Target, the fucose-specific lectin from Mycena: MGDVAAVQITNGDSRVLFQDSTSNIVIARVTAPFLSGGTYIGIGPVVPAREVLPSTPIVAITANTATWTAIRIYFLSPANVLSEYIWAPGGFSGGPSCTRCLTAQGIVVQSGKVLYAMANTEFNQFRVGFVNAGQPTTISEAENLGGSWGVATYV

Starting design, a 67-residue minibinder: MDEKLKQFFEIAESYGLPLDSDAKEVYRELFEKNGGDAKAFAQYLLDNIDEDQPEIKKALEEFMKKQ

Co-folded model of the target and the binder:
Amino acid sequence: MGDVAAVQITNGDSRVLFQDSTSNIVIARVTAPFLSGGTYIGIGPVVPAREVLPSTPIVAITANTATWTAIRIYFLSPANVLSEYIWAPGGFSGGPSCTRCLTAQGIVVQSGKVLYAMANTEFNQFRVGFVNAGQPTTISEAENLGGSWGVATYV
Amino acid sequence: MDEKLKQFFEIAESYGLPLDSDAKEVYRELFEKNGGDAKAFAQYLLDNIDEDQPEIKKALEEFMKKQ
Repeated sequence: MGDVAAVQITNGDSRVLFQDSTSNIVIARVTAPFLSGGTYIGIGPVVPAREVLPSTPIVAITANTATWTAIRIYFLSPANVLSEYIWAPGGFSGGPSCTRCLTAQGIVVQSGKVLYAMANTEFNQFRVGFVNAGQPTTISEAENLGGSWGVATYV
Repeated sequence: MDEKLKQFFEIAESYGLPLDSDAKEVYRELFEKNGGDAKAFAQYLLDNIDEDQPEIKKALEEFMKKQ
């Protein structure tokens, strides 16, 4: 099993994201802590394998809310492009055709170096840390602070 | 924007579904993935929602009735 990401809402209901045996990113629902009677239910596809680097890092974030309102996941495409899928109640969207997604910025990441993601309390500003392939001794951050993505490098 | 998708957004807002611009784009992309067919779109979402998502479920049920 490669990298795994997990997110939860305030009551411990959670989602676990990982690559299956054919390299699709999938999502499993975990209804509660297992010692409290929780189980995996409803494993479903998120990102098709053709869009995903085998053994990609996976980073995920969700709003700290009482119900599921939004999830974002970050990973590498086969060309090492920093990629994003976005969830709303009922489904995920993203991919190379998503012109609003971080994916469309064309950021080429040093292999395996998606480092973190975070959001503000309102879940409307996002920061994704990575190592830029062109600047391997630095940390870069893709930021969406209210409508569009930009990139900064910490030198 | 397709008139059926606009109708869905109006219904969903009436049930309190959080519809910021990112959510609207997710739904637009899923609507197109389902061929711009309102019934197919709604059924796709109904098949993929959890029991703890009552606002979207109610919106989809009302939307489906109007098709």

The site centres on two target strands and the turn joining them, from I86 to S93. This stretch is uncharged and includes the small residues A88, P89, G90 and G91. Around it lie the target's R15, R29, R72 and R100, and the acidic D13. All structures and binding effects described here are computed, not measured.

Every edit is to the binder. Each mutant is made from and compared with the template, the best design so far, and its edits carry forward only if it becomes the new template.

## Mutant 1: E29K+L30V+Q53R

In helix 2, E29 hydrogen-bonds to target S93 and L30 rests on target G91, while loop residue Q53 lies against target W87. How does E29K+L30V+Q53R stack up against the template?

Result: Far behind it in predicted binding. No reliable bound pose emerges. Added positive charge may suit this arginine-rich site poorly, though shortening L30 could also matter.

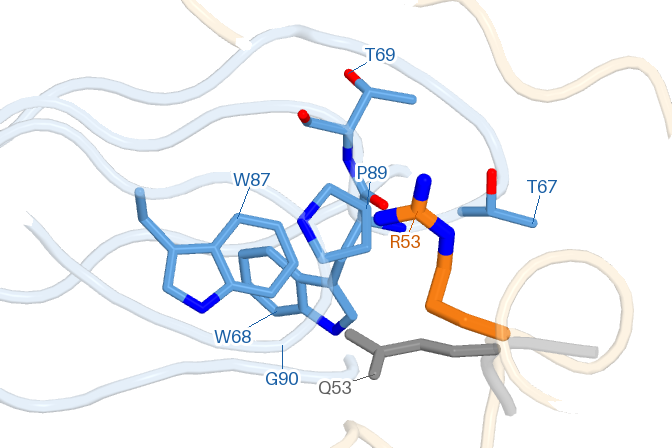
Q53R laid onto the template's pose, with the old side chain gray, the new one orange and target residues, including W68, W87 and P89, blue. These views use one predicted model apiece and draw its polar contacts as dashes; the discussion ignores those that don't recur across predictions.

## Mutant 2: I56K

I56, in helix 4, sits against target P89. Would you expect I56K to help the binder engage the target?

Result: No, it should greatly hinder engagement. The binder can no longer be placed with confidence. A proline ring offers nothing to offset lysine's charge, so this position probably needs a nonpolar side chain.

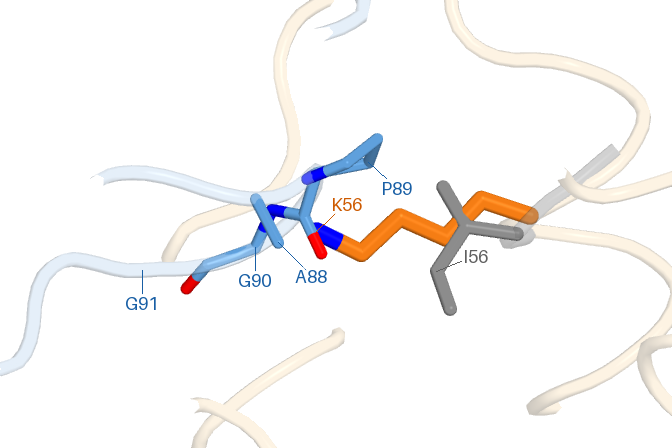
I56K laid onto the template's pose, beside target A88 to G91.

## Mutant 3: L17M

Loop residue L17 also touches target P89. What is your verdict on L17M: tighter, looser or the same binding?

Result: Much looser, by prediction. The complex becomes uncertain. The contacts do not explain so large an effect from so conservative an edit.

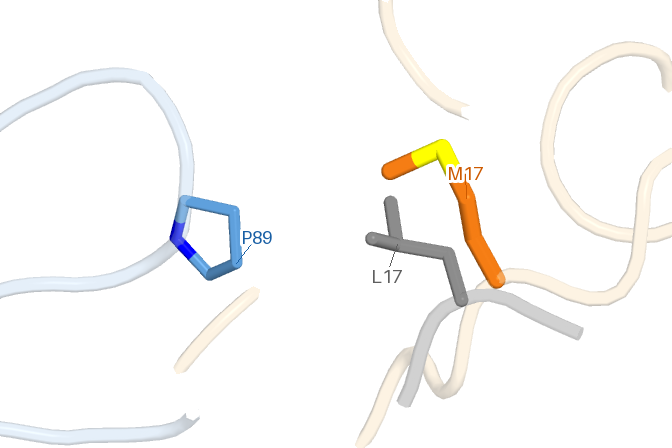
L17M beside target P89.

## Mutant 4: V26F+Y27F

In helix 2, V26 nestles against target I86, A88 and S93. Y27 covers target A88 and P89 and hydrogen-bonds to the P89 backbone. How does V26F+Y27F alter the interaction?

Result: The predicted interaction is greatly diminished, with no dependable pose. F26 may be too bulky, and F27 lacks tyrosine's hydrogen-bonding hydroxyl. Either could be responsible.

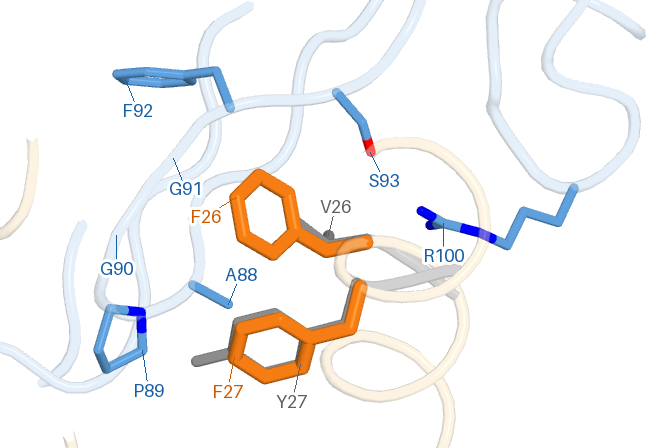
V26F+Y27F laid onto the template's pose, near target A88, P89 and S93.

## Mutant 5: D22S+A23R+D52Y

In helix 2, D22 forms salt bridges with target R72 and R100, and A23 grazes target A88. Loop residue D52 sits near the like-charged target D13. Where does D22S+A23R+D52Y stand against the template?

Result: Far behind it in computed binding. No convincing complex forms. Losing the salt bridges and adding an arginine may outweigh any relief of the repulsion with target D13.

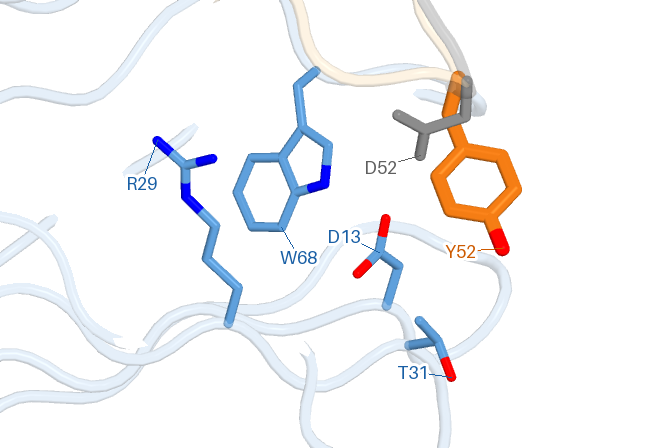
D52Y with target D13, R29, T31 and W68.

## Mutant 6: E29D+Q53I+I56F

E29 hydrogen-bonds to target S93, Q53 touches target W87, and I56 touches target P89. Should E29D+Q53I+I56F help engagement?

Result: Yes, it is predicted to help, and this becomes the template. D29 keeps the hydrogen bond, while I53 and F56 both lie against target P89, which binder L17 no longer touches. More nonpolar cover for the proline is a plausible reason, but no edit can be credited alone.

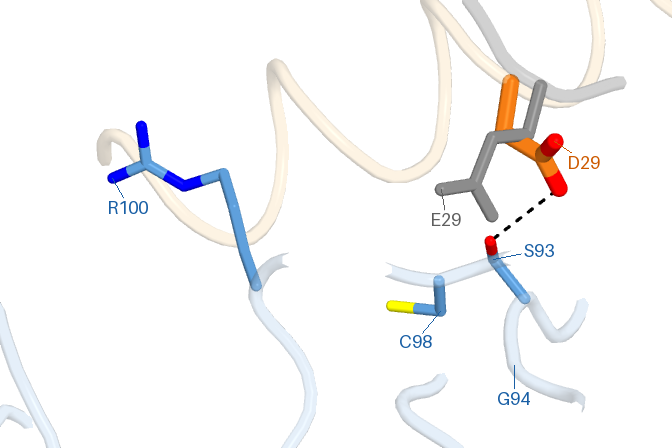
E29D with target S93, G94, C98 and R100.

## Mutant 7: L30Q+D50W

L30 rests on target G91. Loop residue D50 forms salt bridges with target R15 and R29, although target D13 is close by. Is binding with L30Q+D50W tighter, looser or the same?

Result: Much looser, as modelled. The binder's placement is unreliable. Tryptophan cannot replace the salt bridges, and glutamine makes a nonpolar contact polar, so both may contribute.

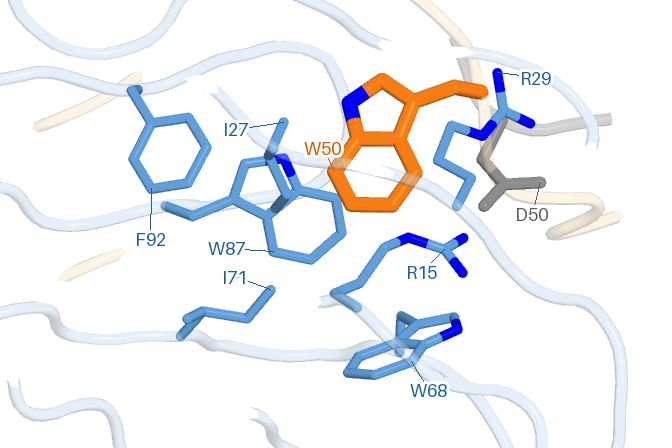
D50W laid onto the template's pose, near target R15, R29 and W87.

## Mutant 8: K33Q+D50Y+F56V

K33, in helix 2, brushes target G94. D50 pairs with target R15 and R29, and F56 covers target P89. What does K33Q+D50Y+F56V do to the interaction?

Result: The computed interaction is diminished. Q33 makes no lasting contact, Y50 lies against target R29 and I41, and V56 still reaches P89. Binder D29 gains a salt bridge to target R100 and I53 reaches target W87, while V26 leaves target S93. The lost charge at 50 and the smaller side chain at 56 may outweigh the gains.

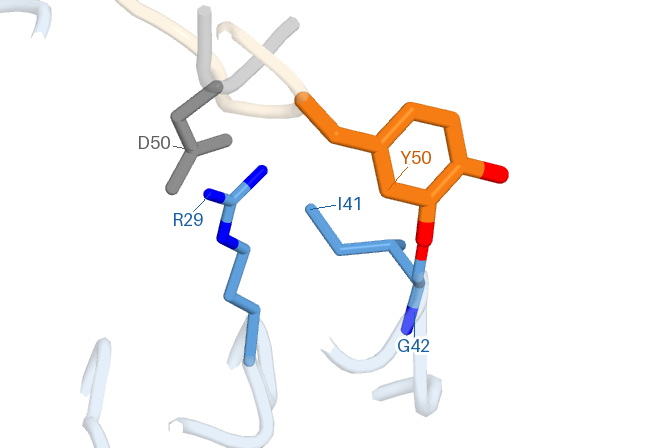
D50Y near target R29, I41 and G42, with the template laid onto the mutant's pose.

## Mutant 9: V26H+K33T

V26 fits against target I86, A88 and S93, whereas K33 only skims target G94. How does V26H+K33T compare with the template?

Result: Far behind it in predicted binding, without a trustworthy pose. Histidine, like phenylalanine earlier, may be too large for valine's place, though K33T is not ruled out.

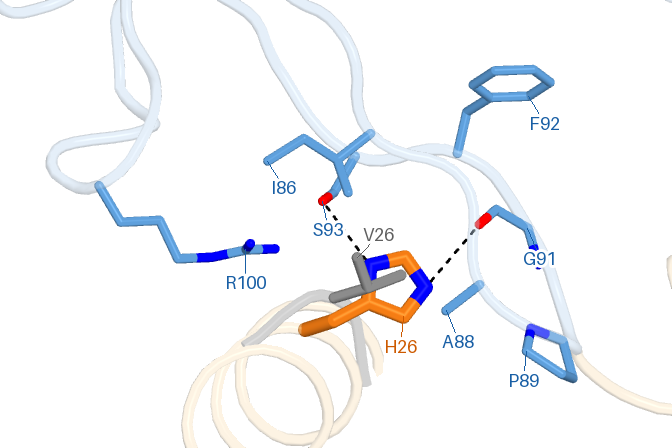
V26H with target I86, A88 and S93.

## Mutant 10: L45N

L45, in helix 3, lies on target G90. Would you expect L45N to improve engagement?

Result: No, it should severely hinder it. The bound arrangement is uncertain. Leucine probably covers the glycine backbone better than polar asparagine does, and may also support the binder's fold.

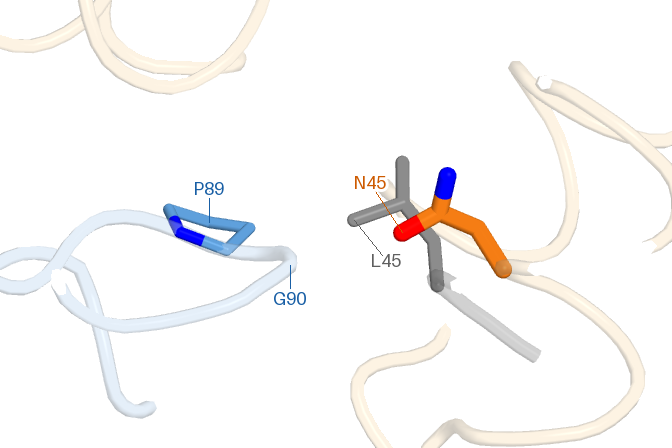
L45N beside target P89 and G90.

## Mutant 11: L19F+V26Y+I53T

Loop residue L19 has no persistent target contact. V26 meets target I86, A88 and S93, and I53 meets target P89. What is your verdict on L19F+V26Y+I53T: tighter, looser or the same?

Result: Much looser, by prediction, with no well-defined complex. A third ring at 26 accompanies a large loss, which suggests limited room, although each came with other edits.

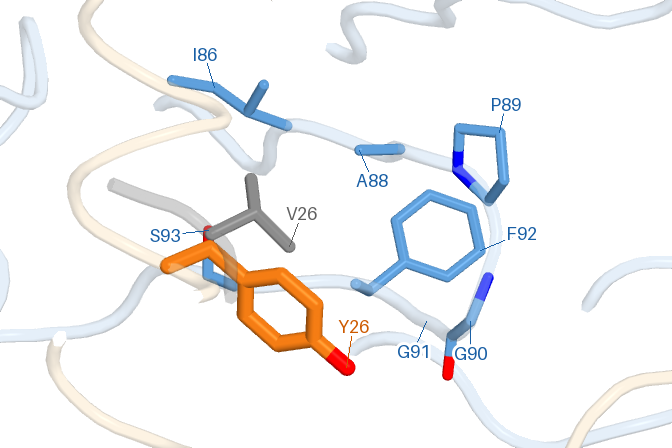
V26Y with target I86, A88 and S93.

## Mutant 12: E25A+Y27M+N48R

E25, in helix 2, leans on target R100, and Y27 holds target A88 and P89. N48, in helix 3, grazes target G90. How does E25A+Y27M+N48R change the interaction?

Result: The modelled interaction is greatly diminished, and no pose is reliable. Methionine lacks tyrosine's ring and hydroxyl, and R48 brings positive charge toward an arginine-rich site. Either may hurt, but the three edits cannot be separated here.

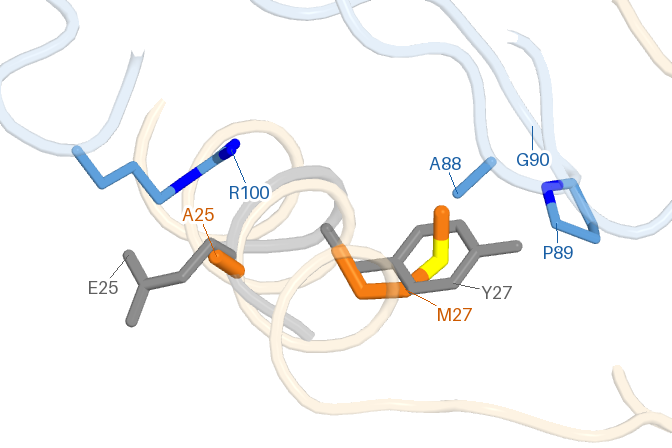
E25A+Y27M with target A88, P89, G90 and R100.

## Mutant 13: E25H+Y27M

E25 touches target R100, and Y27 hydrogen-bonds to the target's P89 backbone. With N48 left alone, how does E25H+Y27M stack up against the template?

Result: Far behind it in computed binding. The complex is again uncertain. Every mutant replacing Y27 has lost heavily, which points to the tyrosine without isolating it.

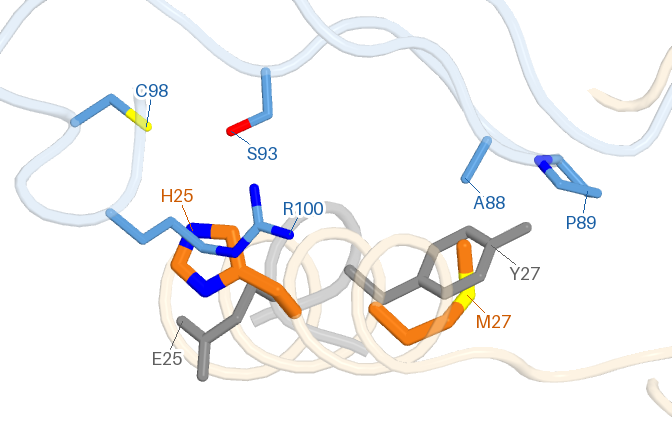
E25H+Y27M with target A88, P89 and R100.

## Mutant 14: Y44R+F56Y

Y44, in helix 3, just reaches target G90, and F56 rests on target P89. Should Y44R+F56Y help the binder engage?

Result: No, it is predicted to hinder engagement. R44 has no stable contact, while Y56 touches target P89 and G90 and hydrogen-bonds to the P89 backbone. These added contacts do not explain the loss. Burying a hydroxyl, or replacing the ring at 44 with a charge, may be costly.

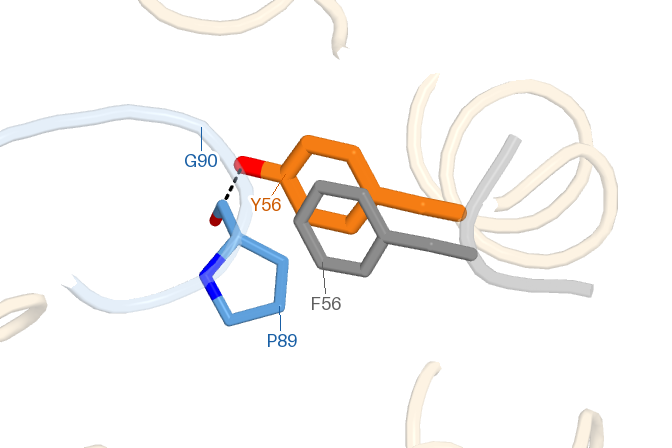
F56Y beside target P89 and G90.

## Mutant 15: I49G

Loop residue I49 makes no sustained contact with the target. Does I49G give tighter, looser or the same binding?

Result: Much tighter, by prediction, and this becomes the template. G49 only brushes target G90, but binder L17 regains target P89 and I53 gains target W87. The effect is probably indirect: glycine may let the loop settle more closely around the target's turn.

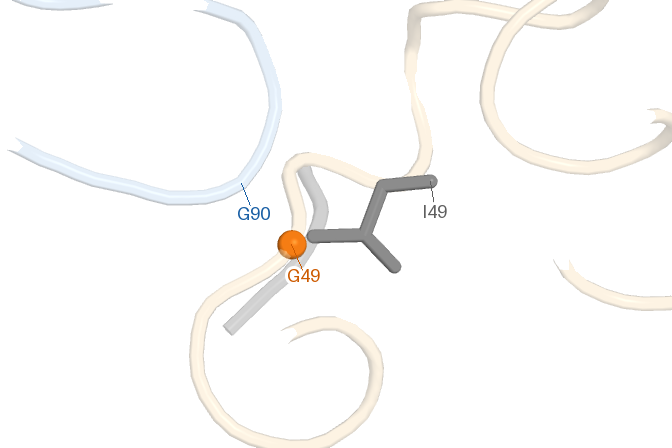
I49G beside target G90.

## Mutant 16: E25A+E51L

E25 lies against target R100, and loop residue E51 skims target R29. How does E25A+E51L alter the interaction?

Result: The predicted interaction is enhanced, and both edits are kept. A25 still touches target R100, while L51 has no lasting contact. Binder N48 gains a backbone hydrogen bond with target R29 and contact with G90, and D50 gains a hydrogen bond to target W87. The salt bridges from D50 to target R15 and from D52 to target R29 are lost, as is V26's contact with target S93.

A rearranged loop may explain the gain, though neither edit is isolated. E25A is tolerated here, which casts further suspicion on Y27M in mutant 12.

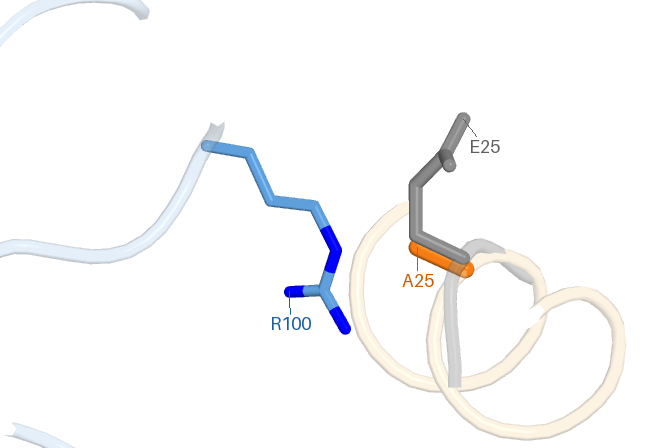
E25A beside target R100.

## What this target wants

The best design is mutant 16, which carries E25A+E29D+I49G+E51L+Q53I+I56F and is predicted to bind far better than the start.

Final design: MDEKLKQFFEIAESYGLPLDSDAKAVYRDLFEKNGGDAKAFAQYLLDNGDLDIPEFKKALEEFMKKQ

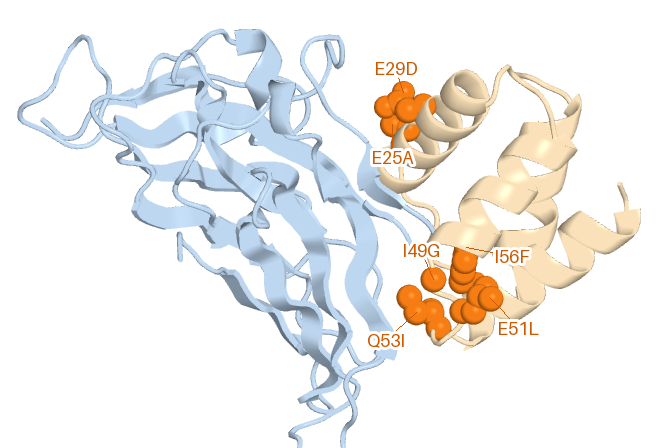
The final complex, with the target pale blue, the binder pale orange and the side chains changed from the start as orange spheres.

The predictions favor a nonpolar collar around the target's P89 to G91, supplied by binder L17, L30, L45, I53 and F56. They also favor a compact valine at 26, against target I86 and A88, and a tyrosine at 27 that hydrogen-bonds to the target's P89 backbone. Glycine at 49 gives the clearest gain, probably by freeing its loop.

Around this centre, the favored design sets acids against arginines: binder D22, D29, D50 and D52 pair with target R72, R100, R29 and R15, respectively. Positions 25 and 51 can do without their charge.

The predictions argue most directly against L17M, L45N and I56K, each tested alone. With less certainty, they disfavor rings at 26, replacing Y27 or D50, and adding positive charge at the interface.